The target is a Gcp-like domain-containing protein from Pelagibacter.

Target sequence: MTNLVIDAASDKIFFSIIKDSKSYTTEHSNSRENFDKLVKLLNKFLSEKDTNINQIKKIYINRGPGKFSSLRTSISIAKALSLANRIELVGFTSMDIKNINDYKKLIELDNEDKLTKDLINPVYSS

Starting minibinder, 63 residues: MTLKELLQMVVKELKKRYKKKKEEGDDEKAEKIQRAIDALNELVKNPDDPEAMDAFLEEPEED

The site centres on a target helix that runs from the positively charged Arg72, past Ser76 and Lys79, to a nonpolar patch of Ala80, Leu81, Leu83 and Ala84. The binder's first helix covers this patch and extends toward target Phe35 and Val39 at one end and Arg86 at the other. Its third helix lies along the target from Arg72 to Leu83. All structures here are computed, and each effect on binding is a judgement drawn from a prediction of the interface, not a measurement. Every candidate is built on the baseline, the best design so far, and compared with it.

## Candidate 1

The V44I, M53L, P60L variant is predicted to underperform the baseline in binding. Binder Met53 rests against target Arg72, Thr73 and Ser76; leucine keeps Arg72 but trades the other two for Phe35. The binder's new Leu60 reaches target Lys79 and Leu83, while its Phe56 loses a backbone hydrogen bond to that lysine. Position 44 has no lasting target contact in either form. The loss cannot be assigned to one replacement, and none is kept.

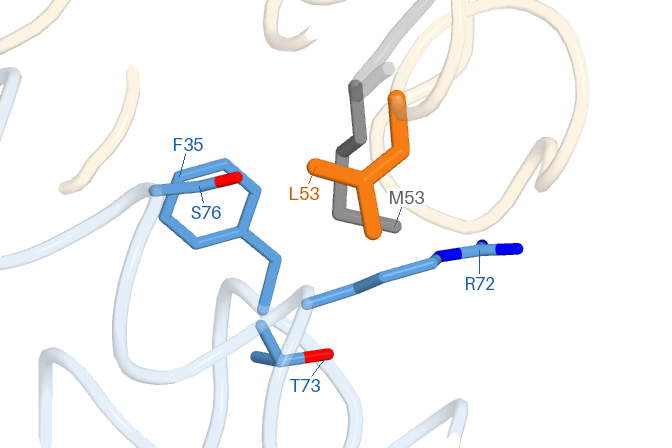
M53L beside target Phe35, Arg72, Thr73 and Ser76, with the old side chain gray, the new one orange and target residues blue. Each close-up shows one of several predicted models, with close polar atoms joined by dashes; the description keeps to bonds found in a majority of the models.

## Candidate 2

For the V10I, P60L variant, we would expect binding to be far weaker than the baseline's. Binder Val10 sits against target Ala80, Leu83 and Ala84, where the extra carbon of isoleucine may not fit. Removing the binder's Pro60 could also loosen its loop. The variant cannot be placed reliably on the target, so both explanations are conjecture.

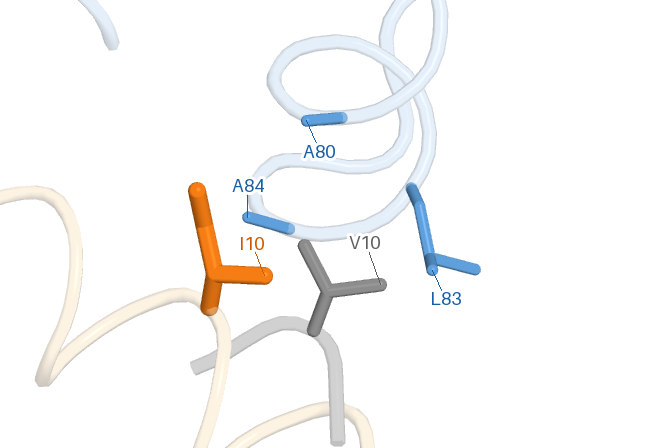
V10I with target Ala80, Leu83 and Ala84.

## Candidate 3

For F56E with E59D, predicted binding is much lower. The binder's Phe56 spans target Ser76, Lys79, Ala80 and Leu83, whereas its Glu59 contributes a backbone hydrogen bond. No dependable bound arrangement emerges for the variant. Putting a charge in place of a ring on a largely nonpolar surface is a plausible cause, though E59D may contribute.

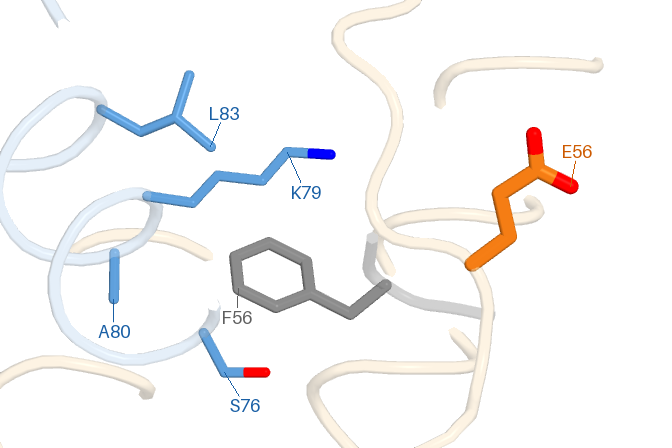
F56E laid onto the earlier design's pose, with target Ser76, Lys79, Ala80 and Leu83.

## Candidate 4

The E13Q variant's modelled binding falls short of the baseline's. Binder Glu13 forms a salt bridge with target Arg86; glutamine, similar in size but neutral, loses it and only grazes target Ala84. Binder Arg17 gains hydrogen bonds to the target backbone at Leu83 and Ala84, evidently without making up the difference. This single replacement suggests that negative charge is useful here.

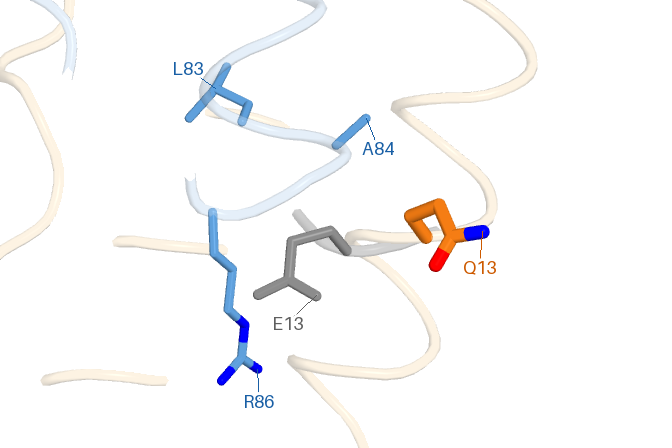
E13Q near target Leu83, Ala84 and Arg86.

## Candidate 5

With L7A and M9F, we would expect much weaker binding than the baseline's. Shortening binder Leu7 removes its contact with target Phe35, and binder Leu3 also lets go of target Phe35 and Asp36. At position 9, phenylalanine meets target Ala84 as methionine does. The lost packing points toward L7A, but the two replacements are not separated.

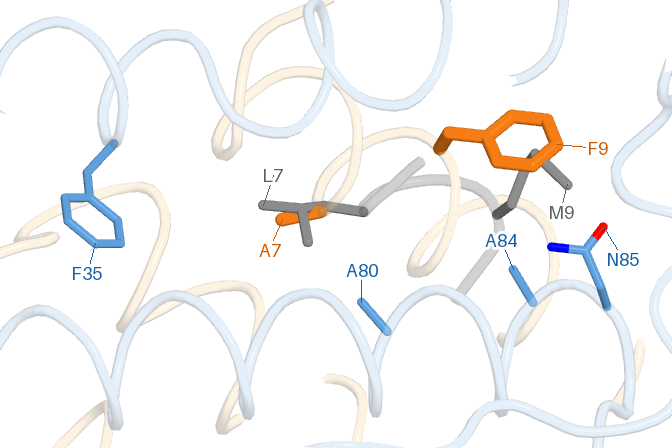
M9F and L7A with target Phe35, Ala80, Ala84 and Asn85.

## Candidate 6

For L3F, E31A, E59V and E61N together, predicted binding is higher. Binder Leu3 touches target Phe35, Asp36 and Val39; phenylalanine extends to Ser76 and Ile77 and now holds Asp36 through a backbone hydrogen bond. Binder Val59 preserves the backbone bond to target Lys79, and position 61 moves from brushing target Leu83 to resting on Leu89. Position 31 stays out of contact.

Removing three glutamates also makes the binder less negative, so the ring's wider reach is only one possible cause. All four replacements enter the baseline.

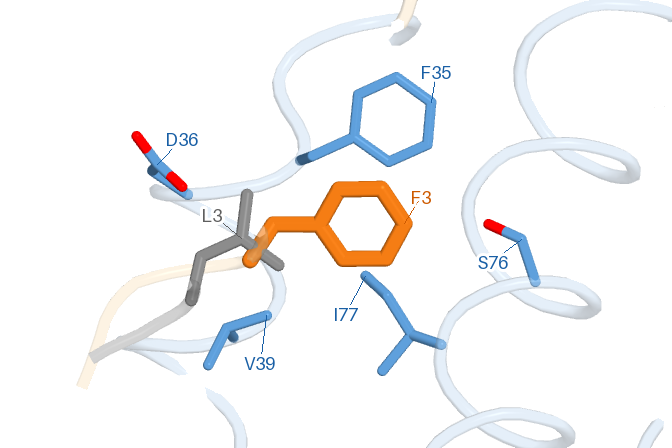
L3F among target Phe35, Asp36, Val39, Ser76 and Ile77.

## Candidate 7

The F3I variant is predicted to bind less well than the new baseline. Isoleucine touches target Phe35, Asp36 and Val39, like the original leucine, and gives up Ser76 and Ile77. With no other replacement present, this supports the inference that the ring helps by bridging two parts of the target. The binder keeps Phe3.

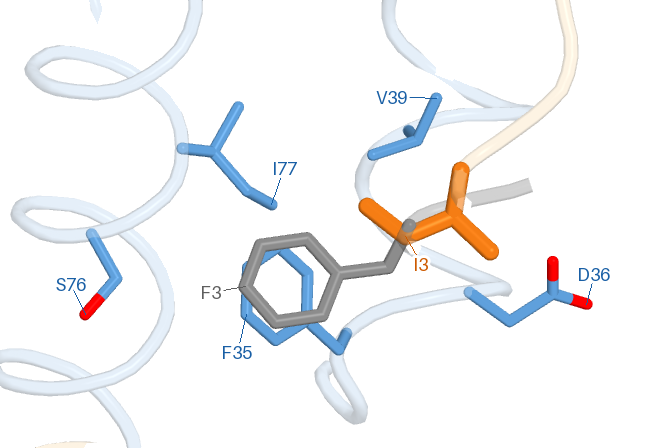
F3I with target Phe35, Asp36, Val39, Ser76 and Ile77.

## Candidate 8

For the T2K, E13D, F56N variant, we would expect far weaker binding than the baseline's. All three positions touch the target: position 2 at Asp36, position 13 at Arg86, and position 56 between Ser76 and Leu83. The variant's placement is too uncertain to read new contacts. As in candidate 3, a large loss accompanies a polar residue at position 56, again alongside other changes.

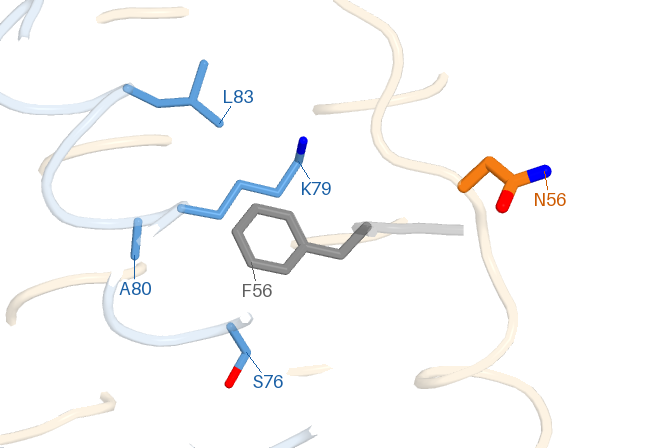
F56N laid onto the earlier design's pose, beside target Ser76, Lys79, Ala80 and Leu83.

## Candidate 9

For E13W with R17K, computed binding is lower. Tryptophan lies against target Arg86 but cannot form glutamate's salt bridge. Lysine at position 17 no longer brings a positive charge close to that arginine, yet it also loses the hydrogen bond to the backbone of target Leu83. The lost polar interactions seem to outweigh any benefit.

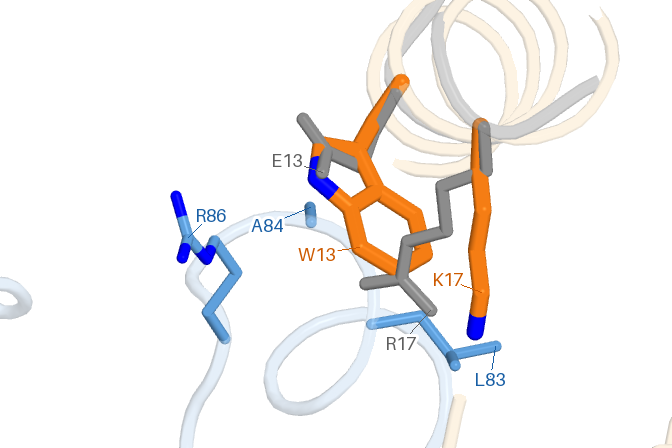
E13W and R17K near target Leu83, Ala84 and Arg86.

## Candidate 10

The F3L, L57H, V59Y variant's predicted binding parallels the baseline's. Binder Leu3 loses the ring's reach to target Ser76 and Ile77. At position 57, histidine keeps leucine's contact with target Ile75 and exchanges a backbone bond to Lys79 for hydrogen bonds to Arg72 and Ser76. Binder Tyr59 adds contact with target Leu83. Gains and losses may cancel, and the baseline stands.

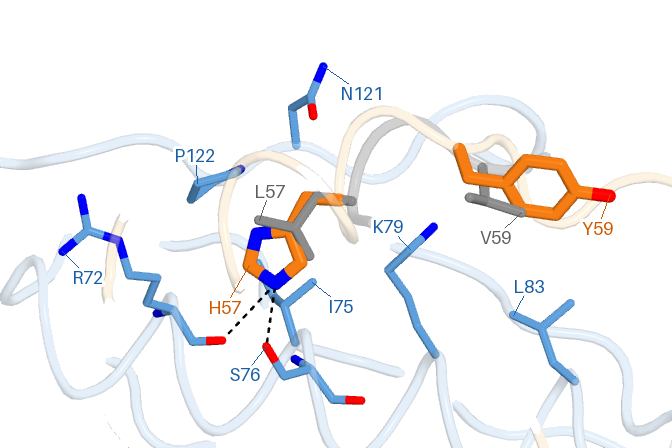
L57H and V59Y with target residues including Arg72, Ile75, Ser76, Lys79 and Leu83.

## Candidate 11

With F3L and M9A, we would expect binding to be weaker than the baseline's. Of the ring's target partners, leucine retains only Val39, and alanine at position 9 loses methionine's faint contact with target Ala84. Both replacements remove nonpolar surface, and this time no new contact appears to compensate.

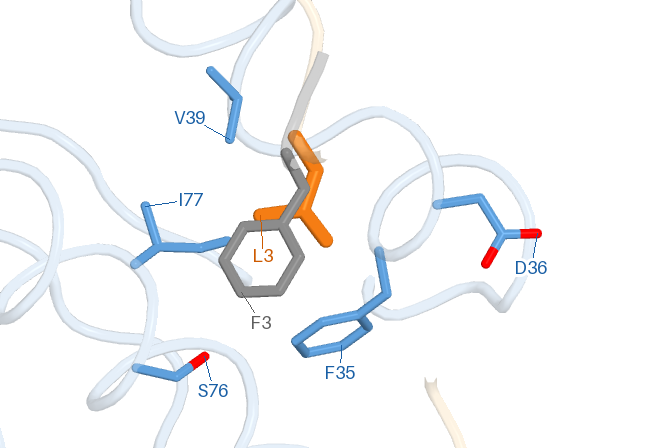
F3L beside target Phe35, Asp36, Val39, Ser76 and Ile77.

## Candidate 12

For F3I, L6D, V10L and L57F together, predicted binding is far lower. The binder shifts on the target. Position 6 leaves target Ala80 and Leu81 for Val39, the binder's Leu10 takes over the vacated patch, and its Ile3 ends up on target Thr73. Binder Phe57 reaches target Pro122, but the salt bridge to target Arg86 is lost. A charge at the nonpolar position 6 could drive this rearrangement, although four simultaneous replacements leave the cause open.

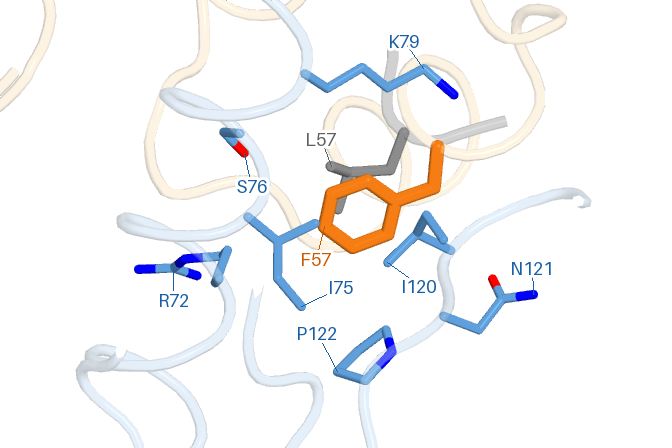
L57F with target residues including Arg72, Ile75, Ser76, Lys79 and Pro122.

## Candidate 13

The F3H, M53F, E58F variant is expected to underperform the baseline in binding. Histidine keeps target Ile77 and hydrogen-bonds to Ser76, but this smaller, more polar ring loses Phe35 and Val39. The phenylalanines at positions 53 and 58 add packing against target Ile75, Pro122 and Leu119, while binder Glu13 loses its salt bridge. The added aromatic surface apparently does not repay these losses.

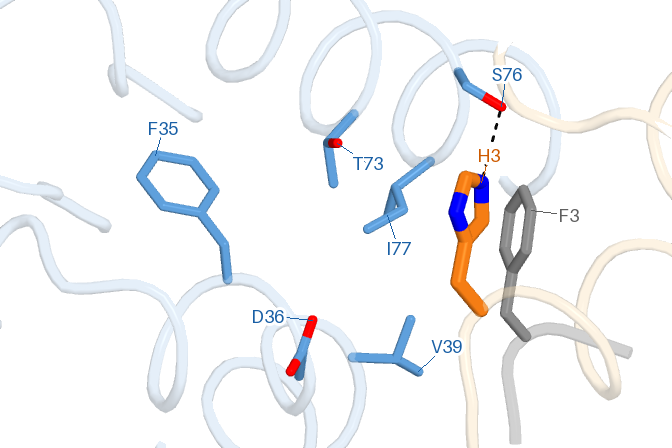
F3H with target Phe35, Asp36, Val39, Thr73, Ser76 and Ile77.

## Candidate 14

For the M53R variant, we would expect weaker binding than the baseline's. Methionine lies against target Phe35, Arg72 and Ser76, and arginine exchanges all of this for a hydrogen bond to Thr73. It also brings a positive charge into the neighbourhood of target Arg72, which may add repulsion to the cost of lost packing.

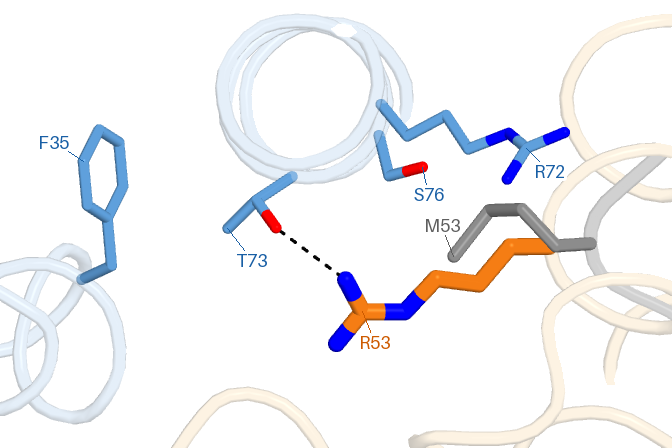
M53R beside target Phe35, Arg72, Thr73 and Ser76.

## Candidate 15

For M53Q with E58A, modelled binding is higher. Glutamine is neutral and, unlike arginine, stays against target Arg72, though it too loses Phe35 and Ser76. Position 58 only skims target Leu119 before and after. Elsewhere, binder Met1 and Leu6 gain target Val39, while binder Phe3 releases target Phe35 and Asp36. These contacts do not clearly explain the improvement. Both replacements are carried forward.

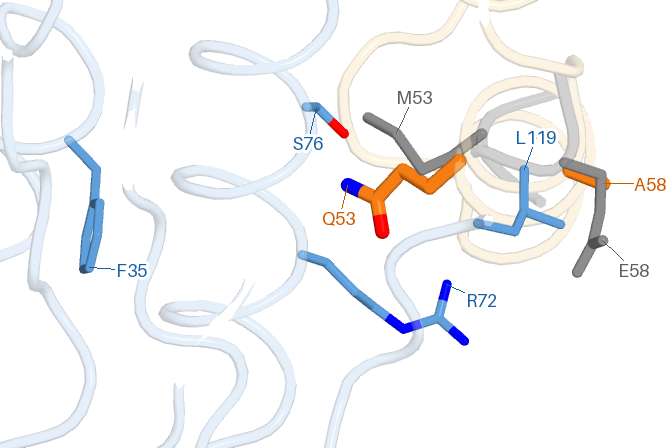
M53Q and E58A with target Phe35, Arg72, Ser76 and Leu119.

## Candidate 16

The M9F, V10A, K29R variant is predicted to outperform the baseline in binding. Binder Phe9 settles on target Ala84, which methionine scarcely reaches in this baseline. Position 10 shrinks and moves its contact from target Ala80 and Leu83 to Ala84, and position 29 remains off the interface.

A large side chain beside a small one may suit this patch, although no replacement is isolated. All three join the baseline. M9F also appears in candidate 5, so a replacement from a losing combination can still belong to a winning one.

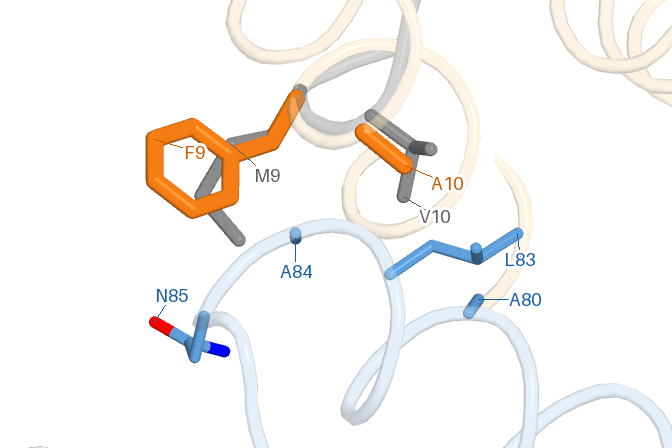
V10A and M9F near target Ala80, Leu83, Ala84 and Asn85.

## Candidate 17

For the F3Y, D54Q, N61W variant, we would expect binding on par with the baseline's. Tyrosine keeps target Ile77 and swaps Val39 and Ser76 for Thr73. Binder Gln54 still touches target Arg72 but lacks aspartate's salt bridge. At position 61, hydrogen bonds to target Lys79 and the backbone of Lys117 and Asp118 give way to tryptophan resting on Leu83. New packing may balance the lost polar bonds, and the baseline is unchanged.

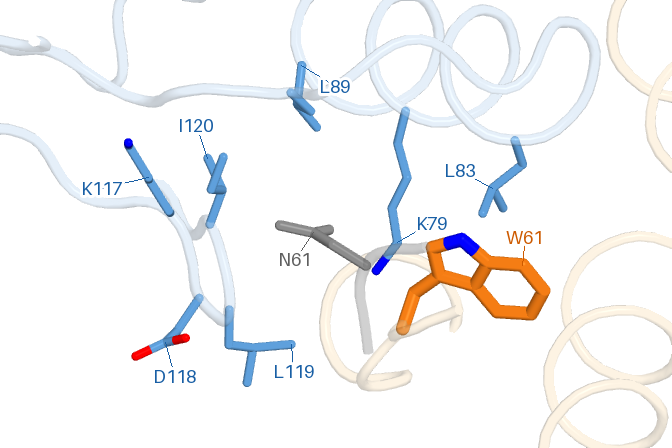
N61W with target residues including Lys79, Leu83, Lys117 and Asp118.

## Candidate 18

For A36I, predicted binding is higher. Ala36, in the binder's second helix, makes no lasting contact with the target, whereas the larger isoleucine reaches target Leu83. Binder Gln53 also gains a hydrogen bond to target Thr73, and binder Phe56 regains its backbone bond to target Lys79. The gain belongs to this one replacement, probably because it covers more of the nonpolar patch, and it is kept.

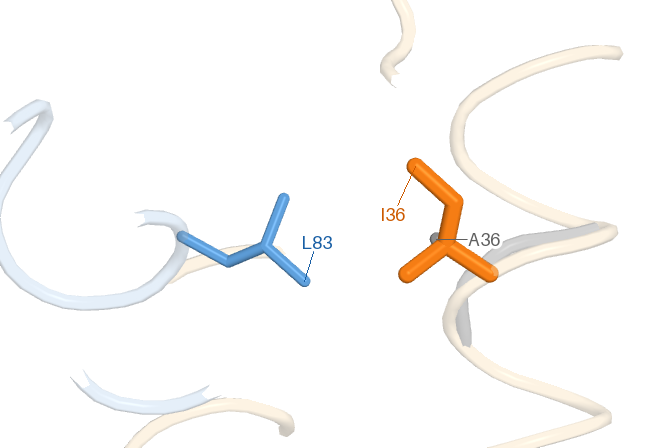
A36I beside target Leu83.

## Candidate 19

The F3E, L6I, P50E variant's computed binding trails the baseline's. Glutamate at position 3 holds target Ile77 but loses Val39 and Ser76, and isoleucine at position 6 trades target Ile77 for Val39. Binder Glu50 meets target Phe68 and makes a backbone bond to Arg72, against which proline simply rests. Binder Asp54 gains a salt bridge to that arginine, but a charge in place of the ring at position 3 may cost more. None of the replacements is kept.

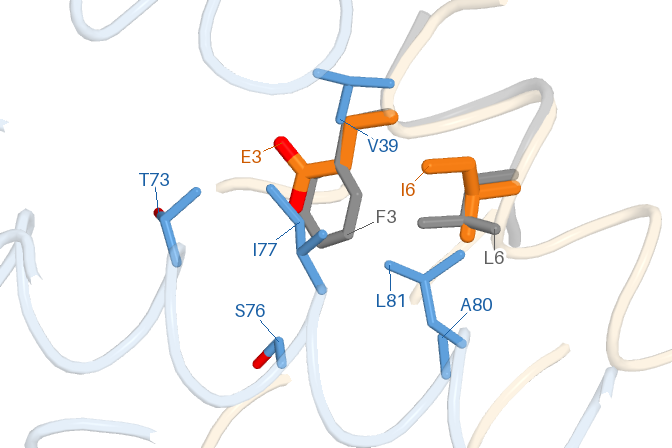
L6I and F3E with target Val39, Thr73, Ser76, Ile77, Ala80 and Leu81.

## The resulting design

The best design is candidate 18: MTFKELLQFAVKELKKRYKKKKEEGDDERAAKIQRIIDALNELVKNPDDPEAQDAFLAVPNED

It carries L3F, M9F, V10A, K29R, E31A, A36I, M53Q, E58A, E59V and E61N. Its interface is modelled with confidence, and its predicted binding is far better than the starting design's.

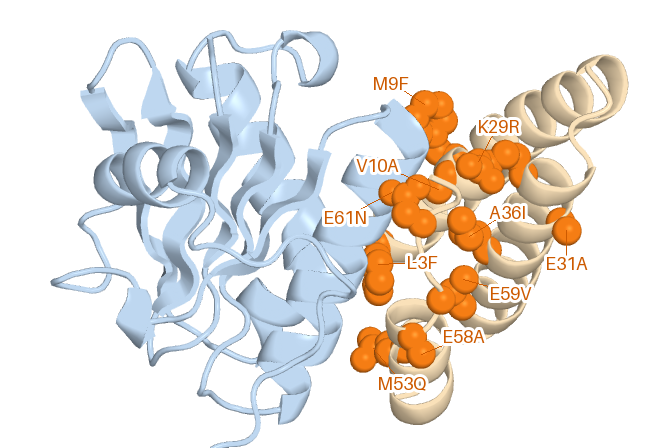
The final complex, with the target pale blue, the binder pale orange and side chains that differ from the start as orange spheres.

Against this target, the predictions favor broad nonpolar coverage. An aromatic ring at binder position 3 bridges target Val39, Ser76 and Ile77; phenylalanine is best supported, and tyrosine is tolerated in one combination. Isoleucine at binder position 36 brings the second helix onto target Leu83. With less direct evidence, they favor leucine at position 6 over target Ala80 and Leu81, a large and small pair at positions 9 and 10 against target Ala84, and binder Phe56 and Leu57 along the target helix.

At the positively charged edges, the predictions favor neutral or acidic partners at positions 53 and 13: glutamine beside target Arg72 and Thr73, and glutamate near target Arg86, although the final model no longer shows that salt bridge. Backbone hydrogen bonds from binder positions 56, 57 and 59 hold target Lys79, and binder Arg17 bonds to the backbone of target Leu83.

Single replacements argue against isoleucine at binder position 3, glutamine at 13 and arginine at 53. Combined replacements suggest also avoiding negative charge at positions 3 and 6, side chains larger than valine at 10, and polar residues in place of the ring at 56.